Side-chain edits in a minibinder against a NusG-like protein

The starting design is a 66-residue minibinder that lays its β-strands and connecting loops against a NusG-like N-terminal domain-containing protein from an Acidobacteriota bacterium. All structures and binding effects described here are computed, not measured.

Target sequence: MGSLQVIQGIPTTHLEASSWYAVHTRSRHEKRVDTELEQKGITTFLPLLTETRKWSDRRMKVDVPLFSCYLFVNIPATPDVRIAVLRTPGVLSFVGGNHLGSPVPAHEIENIQTILEKKVPFAAHPFIEVGQRVRIRGGALDGIEGVISRFGGSDRLVISVQTIQRSLSITVEGYDVEPLERTKRAMCI

Starting binder sequence: EVEIAPTEDGYLALKIKGKWYYLSKNFQFFKWKDDKWTLLNKKERDSILKKFGLDGLDPKEIFKQQ

Structure prediction before any mutation:
């Protein structure tokens, strides 16, 4: 499938390219909102953390939202699509931009998606944005960027979503990391 | 007959029986109606794509090709 047919008569009205946006939800409504938005044909991402709970002599696994009260949508920010999101029961607002929504950088979402897809162990982490930035080189997480933090006696790579001020962390043990120059240049200005 | 072409805006344009649709890389489906692009819900999208043999379409693969 090299070149597609030339299609004539395409409507000239522009449809904005999709971007990621964070959506603020009522507490404990994240999964319901996710399901309803998906049924509306809206692309969503609700990162879940699997917790293991013991019940007598059994183990039960429960999926809870990694970021309580938030999920993400990938949408063109047209009025009709914004309204469809906002009318979904349990949705309070878009995050940022005076409630109109600030785009979430795609790499922030993709980092989390990759960690979940590769089943890398992770934990919620307090939000940080200052520190030594690094990039993972090699392996399943090649190219993922974050901030190194010492937490619980070991070095962890902190992955953040700045728009909602939330983070997760993974162990850096077993990965090669490369320091980044971005922090030094920003400090010079 | 179904005609398919990528657009500069990052959508896959589809012409199906004289009607225009856009499919995003993330599988969001829009119909051209009343001079605007209207988002179709999951049932409408899946029904149309399956009816015309497009339920195996991967828009991300098409945009990777030059």
């Amino acid at each position: 499938m090299g070149s597609l047919q030339v299609i004539q008569g395409i409507p000239t009205t522009h449809l904005e390219a999709s971007s990621w946006y964070a959506v603020h939800t009522r507490s404990r409504h994240e999964k319901r909102v996710d399901t309803e938005l998906e049924q509306k044909g809206i692309t969503t991402f609700l990162p879940l953390l699997t917790e293991t709970r013991k019940w007598s002599d059994r183990r039960m696994k429960v999926d809870v939202p990694l970021f309580s009260c938030y999920l993400f949508v990938n949408i063109p920010a047209t009025p009709d699509v914004r309204i469809a999101v906002l009318r979904t029961p349990g949705v309070l607002s878009f995050v940022g931009g005076n409630h109109l929504g600030s785009p979430v950088p795609a790499h922030e979402i993709e980092n989390i998606q990759t960690i979940l897809e590769k089943k890398v162990p992770f934990a919620a982490h307090p939000f940080i944005e200052v520190g030594q930035r690094v990039r993972i080189r090699g392996g399943a997480l090649d190219g993922i960027e974050g901030v190194i933090s010492r937490f619980g006696g070991s070095d962890r790579l902190v992955i953040s979503v700045q728009t909602i001020q939330r983070s997760l962390s993974i162990t850096v043990e077993g990965y090669d990391v490369e320091p980044l120059e971005r922090t030094k240049r920003a400090m010079c200005i | 007959e179904v005609e398919i072409a990528p657009t500069e805006d990052g959508y896959l344009a589809l012409k199906i029986k004289g009607k225009w649709y856009y499919l995003s890389k993330n599988f969001q489906f829009f119909k051209w109606k009343d001079d605007k692009w209207t988002l179709l819900n999951k049932k409408e999208r899946d029904s149309i794509l399956k009816k015309f043999g497009l339920d195996g379409l991967d828009p991300k693969e098409i945009f990777k090709q030059q």

Binder residues Y11, W20, Y22, W32 and W37 line the target's N-terminal loop between I7 and E16. Binder N26 and Q28 hydrogen-bond to target T43 and N74, while binder L39, N41 and K42 meet target Q39 to I42, where a helix ends. Each variant is made from the template, the best design so far, and compared with it.

1. Q28→N ranks higher and becomes the template. On the binder's fourth strand, glutamine packed against target I42 and T43 and hydrogen-bonded to the T43 and N74 backbone. Asparagine, one methylene shorter, keeps the N74 bond and bonds to target S18 and T43. Binder Y11, N26 and K42 also gain packing, so a shorter side chain may let the surrounding surfaces fit better.

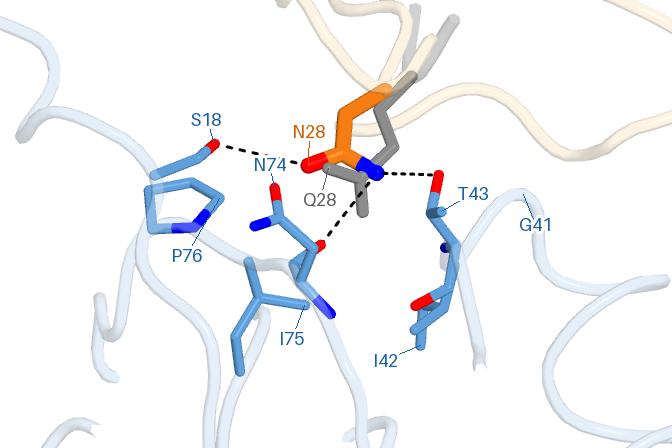
Q28→N near target S18, T43 and N74, with the old side chain in gray, the new one in orange and target residues in blue. These views use one predicted model apiece and draw its polar contacts as dashes; the text counts only contacts that most of the models share.

2. W37→Y is a poorer predicted binder. On the fifth strand, tryptophan packed against target P11 and L15 and hydrogen-bonded to the T13 backbone. Tyrosine keeps only L15, and the salt bridge from binder K36 to target D80 is lost despite new contacts elsewhere. The larger indole, with its NH donor, probably suits this stretch of loop better.

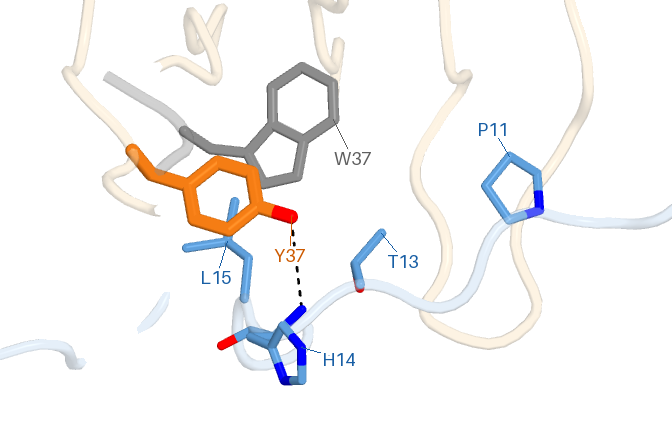
W37→Y beside target P11, T13, H14 and L15.

3. With Y11→F + L39→I, the modelled interaction gets much weaker. Lacking the hydroxyl, F11 on the second strand loses the bond to the target's E16 backbone and packs only against L15. On the fifth strand, the β-branched I39 leaves target G41 and I42 for V81. Either change could account for the decline.

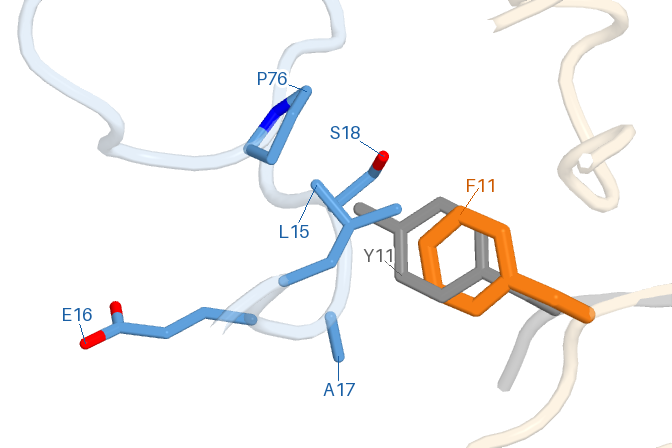
Y11→F beside target L15, E16 and A17.

4. L39→H + L40→F ranks far lower. Binder L39 had packed against target G41 and I42, while L40, in the next loop, only grazed K40 and G41. A polar imidazole or an added phenyl ring may fit poorly here, but the variant has no reliable modelled placement from which to read new contacts.

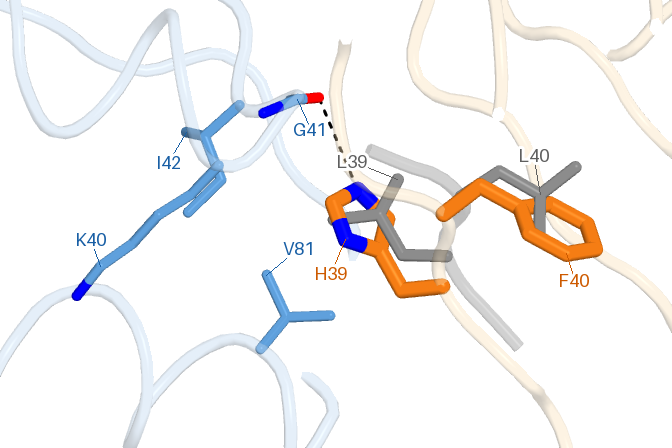
L39→H + L40→F near target K40, G41, I42 and V81.

5. W37→I weakens the modelled interaction. Isoleucine packs against target T13 and L15, but loses P11 and has no side-chain donor for the T13 backbone. The binder's K36 salt bridge disappears again. As with tyrosine, hydrophobic contact alone seems not to replace the indole's reach and hydrogen bond.

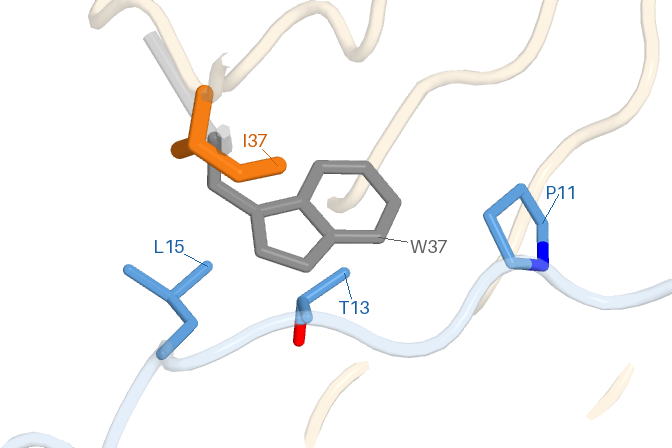
W37→I beside target P11, T13 and L15.

6. Y22→I + N26→Q + N41→E gives a poorer predicted binder. I22, on the third strand, still packs against target L15, and E41, in a loop, against target K40. The longer Q26, also in a loop, keeps its backbone bond to target T43 but loses the hydrogen bond to N74. These modest changes do not identify a cause.

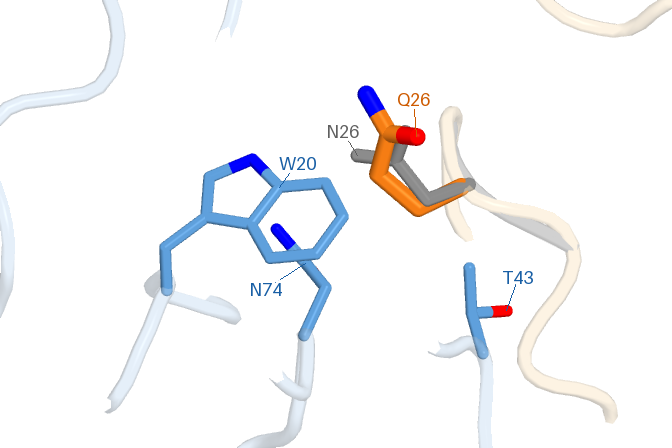
N26→Q near target W20, T43 and N74.

7. N26→P ranks much lower. Proline still packs against target T43 and N74 but hydrogen-bonds to neither, and new bonds to T43 from binder F27 and N28 do not compensate. Proline has no backbone NH and restricts the chain, so it probably disrupts the way this loop meets T43.

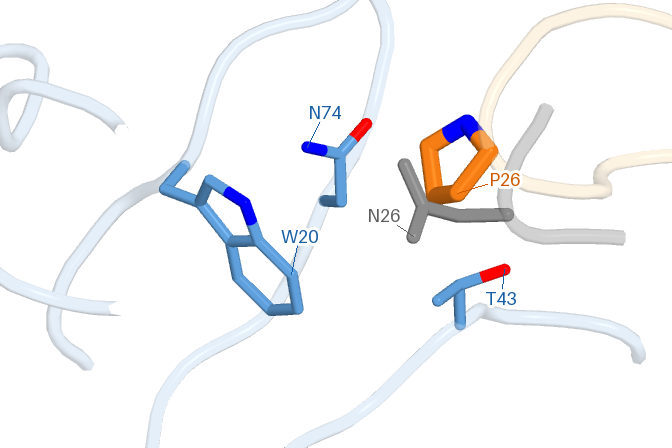
N26→P near target W20, T43 and N74.

8. D9→N + N26→Y is a better predicted binder, and both edits enter the template. Binder D9, in a loop, had little contact with the target in the previous template, whereas N9, whose amide can donate a hydrogen bond, bonds to the L15 backbone. Y26 gives up the bond to target N74, keeps the backbone bond to T43 and extends its ring to target W20. Binder N28 loses its bond to S18. Either edit could supply the gain.

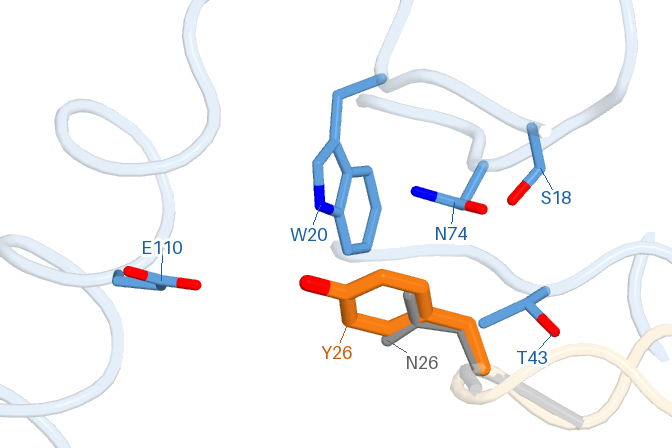
N26→Y among target S18, W20, T43, N74 and E110.

9. Y22→Q + F52→Y leaves the ranking about level, and the template stands. Q22 loses tyrosine's packing against target I10 but retains L15, and binder N9 gains a bond to target H14. Position 52, in the binder's first helix, has no persistent target contact with either ring. An aromatic at 22 appears dispensable in this combination.

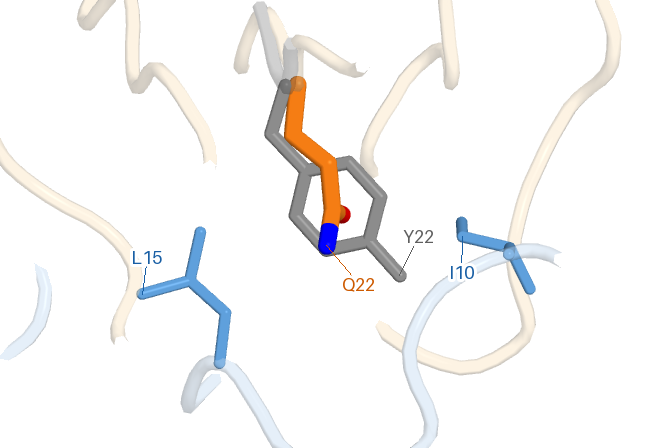
Y22→Q beside target I10 and L15.

10. The modelled interaction gets weaker with W32→A + G53→I. Alanine, on the fourth strand, is too small to retain tryptophan's packing against target P11 and T13. Binder W20 and W37 also lose contacts with that target loop, suggesting that the rings support one another. Position 53 stays clear of the target, though replacing a loop glycine could strain the binder.

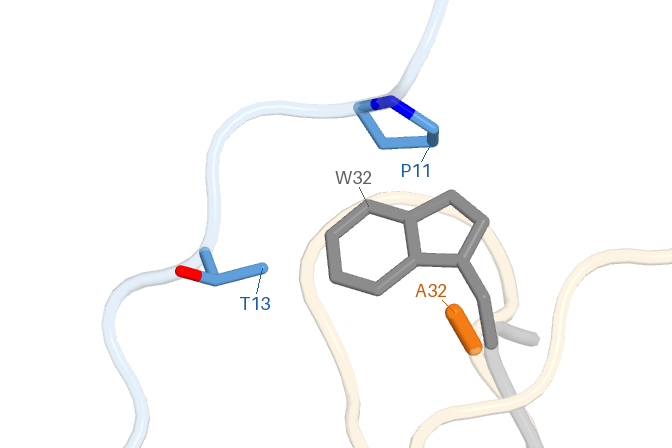
W32→A beside target P11 and T13.

11. N28→I ranks about the same and is not carried forward. Isoleucine replaces the hydrogen bonds to target T43 and N74 with packing against N74, while binder N9 gains a bond to target H14. A compact side chain may matter more at 28 than a polar one, consistent with variant 1.

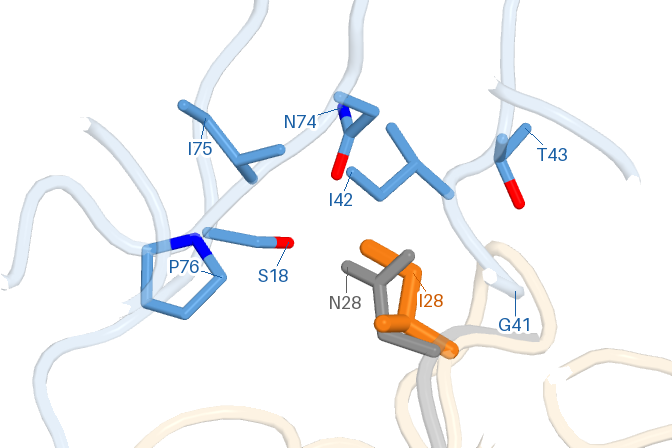
N28→I near target I42, T43, N74 and P76.

12. L14→F + W37→Y + Q65→N ranks lower. Binder positions 14, on the second strand, and 65, in the last helix, make no sustained target contact before or after. Y37 packs against target T13, H14 and L15 but lacks the P11 contact and the T13 backbone bond. Binder W20 also loses target Q8 and G9. Since W37→Y alone ranks lower too, it is the likeliest cause.

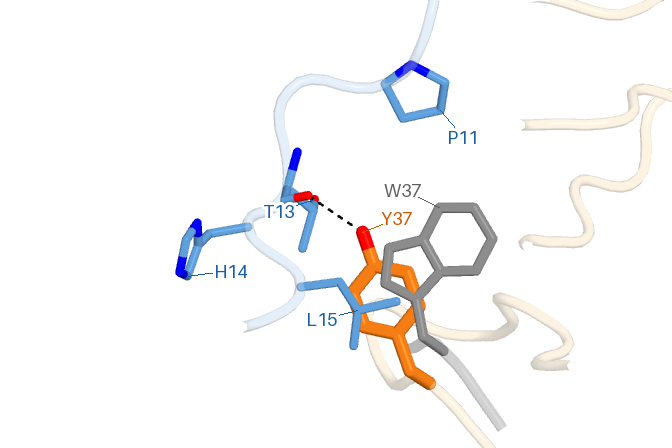
W37→Y with target P11, T13, H14 and L15.

13. Y26→S + F27→N + N41→S makes little difference to predicted binding, so the template is unchanged. S26 loses the packing against target W20 but keeps the T43 backbone bond and adds a bond to N74, perhaps an even exchange. Binder position 27 only brushes target T43 with either residue, and the shorter S41 largely withdraws from target K40.

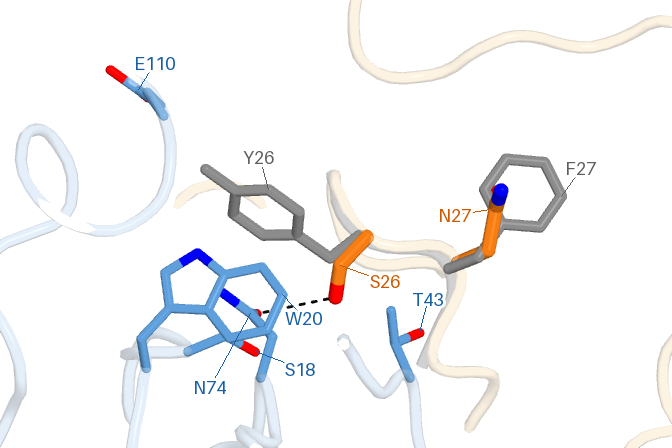
Y26→S + F27→N near target W20, T43 and N74.

14. A5→Q + F30→L + K42→F is a much poorer predicted binder. Q5, on the first strand, still packs against target I7. The smaller L30, on the fourth, keeps target L15 and P76 but loses V81. In the first helix, F42 keeps target E38 but shifts from Q39 toward G41 and I42, losing the backbone-to-backbone bond with Q39. That lost anchor is a plausible cause, although the edits are not separated.

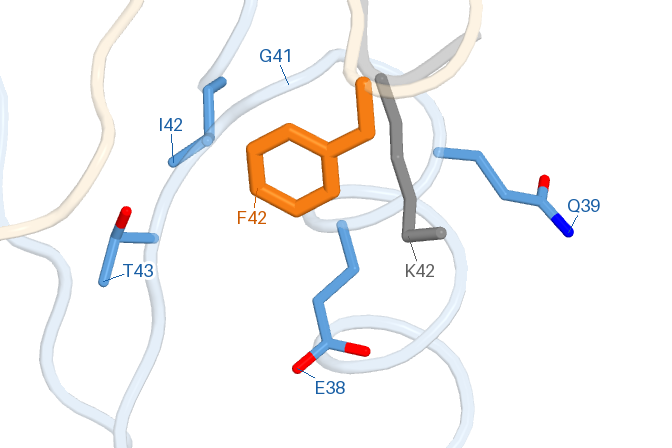
K42→F near target E38, Q39, G41 and I42.

15. A5→S leaves the modelled interaction essentially unchanged and is not kept. Serine packs against target I7 as alanine did, and its added hydroxyl finds no hydrogen-bonding partner on the target.

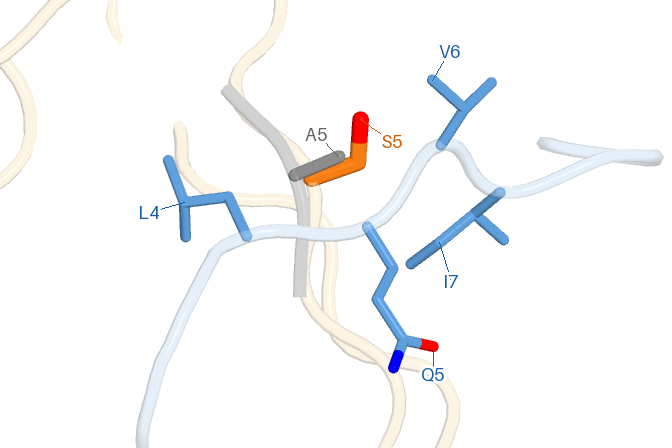
A5→S beside target L4, Q5, V6 and I7.

16. F27→K + W32→Y + N41→T ranks higher and becomes the template. Y32 preserves the aromatic packing against target P11 and T13 and adds a hydrogen bond to T13. Binder A13 gains packing against target I10, and W37 against T13. K27 and T41 make only glancing target contact. Y32 offers the most direct explanation, but no variant isolates it.

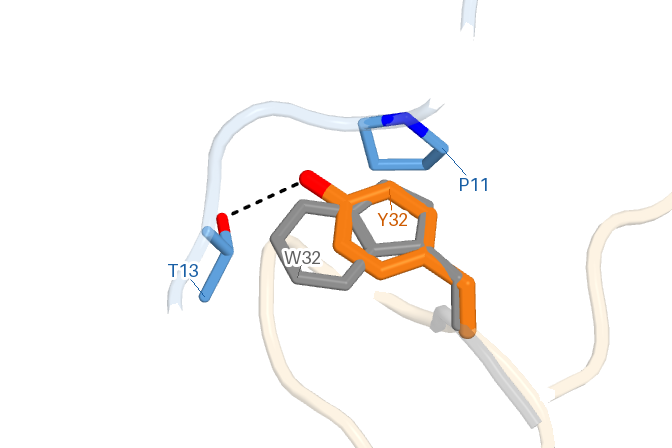
W32→Y beside target P11 and T13.

Variant 16 is the best design overall, carrying D9→N + N26→Y + F27→K + Q28→N + W32→Y + N41→T. It ranks far higher than the start and has a confidently predicted interface, in which binder Y26 also hydrogen-bonds to target E110.

Final binder sequence: EVEIAPTENGYLALKIKGKWYYLSKYKNFFKYKDDKWTLLTKKERDSILKKFGLDGLDPKEIFKQQ

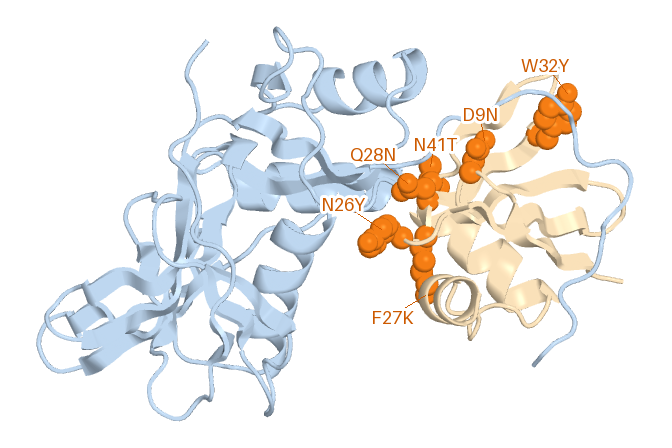
The final complex, with the target in pale blue, the binder in pale orange and side chains that differ from the start as orange spheres.

Along the target's N-terminal loop, the predictions favor aromatic side chains that both pack and hydrogen-bond. The clearest case is binder W37, which spans target P11 to L15 and bonds to the T13 backbone. Binder Y11 and Y32 combine the same roles, and N9 adds polar contacts, though their support comes from combined edits. Binder W20 also covers this loop but is never varied.

Near target T43 and N74, the predictions favor a residue at binder position 26 that preserves the backbone bond, such as tyrosine or serine, and a compact asparagine or isoleucine at 28. They also favor retaining binder F30 against target L15 and P76, L39 against G41 and I42, and K42 against E38 and Q39, since every variant altering these ranks far lower, though always with other edits present. Binder positions 5, 22, 27 and 41 appear more tolerant. The changes to avoid are proline at 26, tyrosine or isoleucine at 37 and, less certainly, removal of the hydroxyl at 11 or the ring at 32.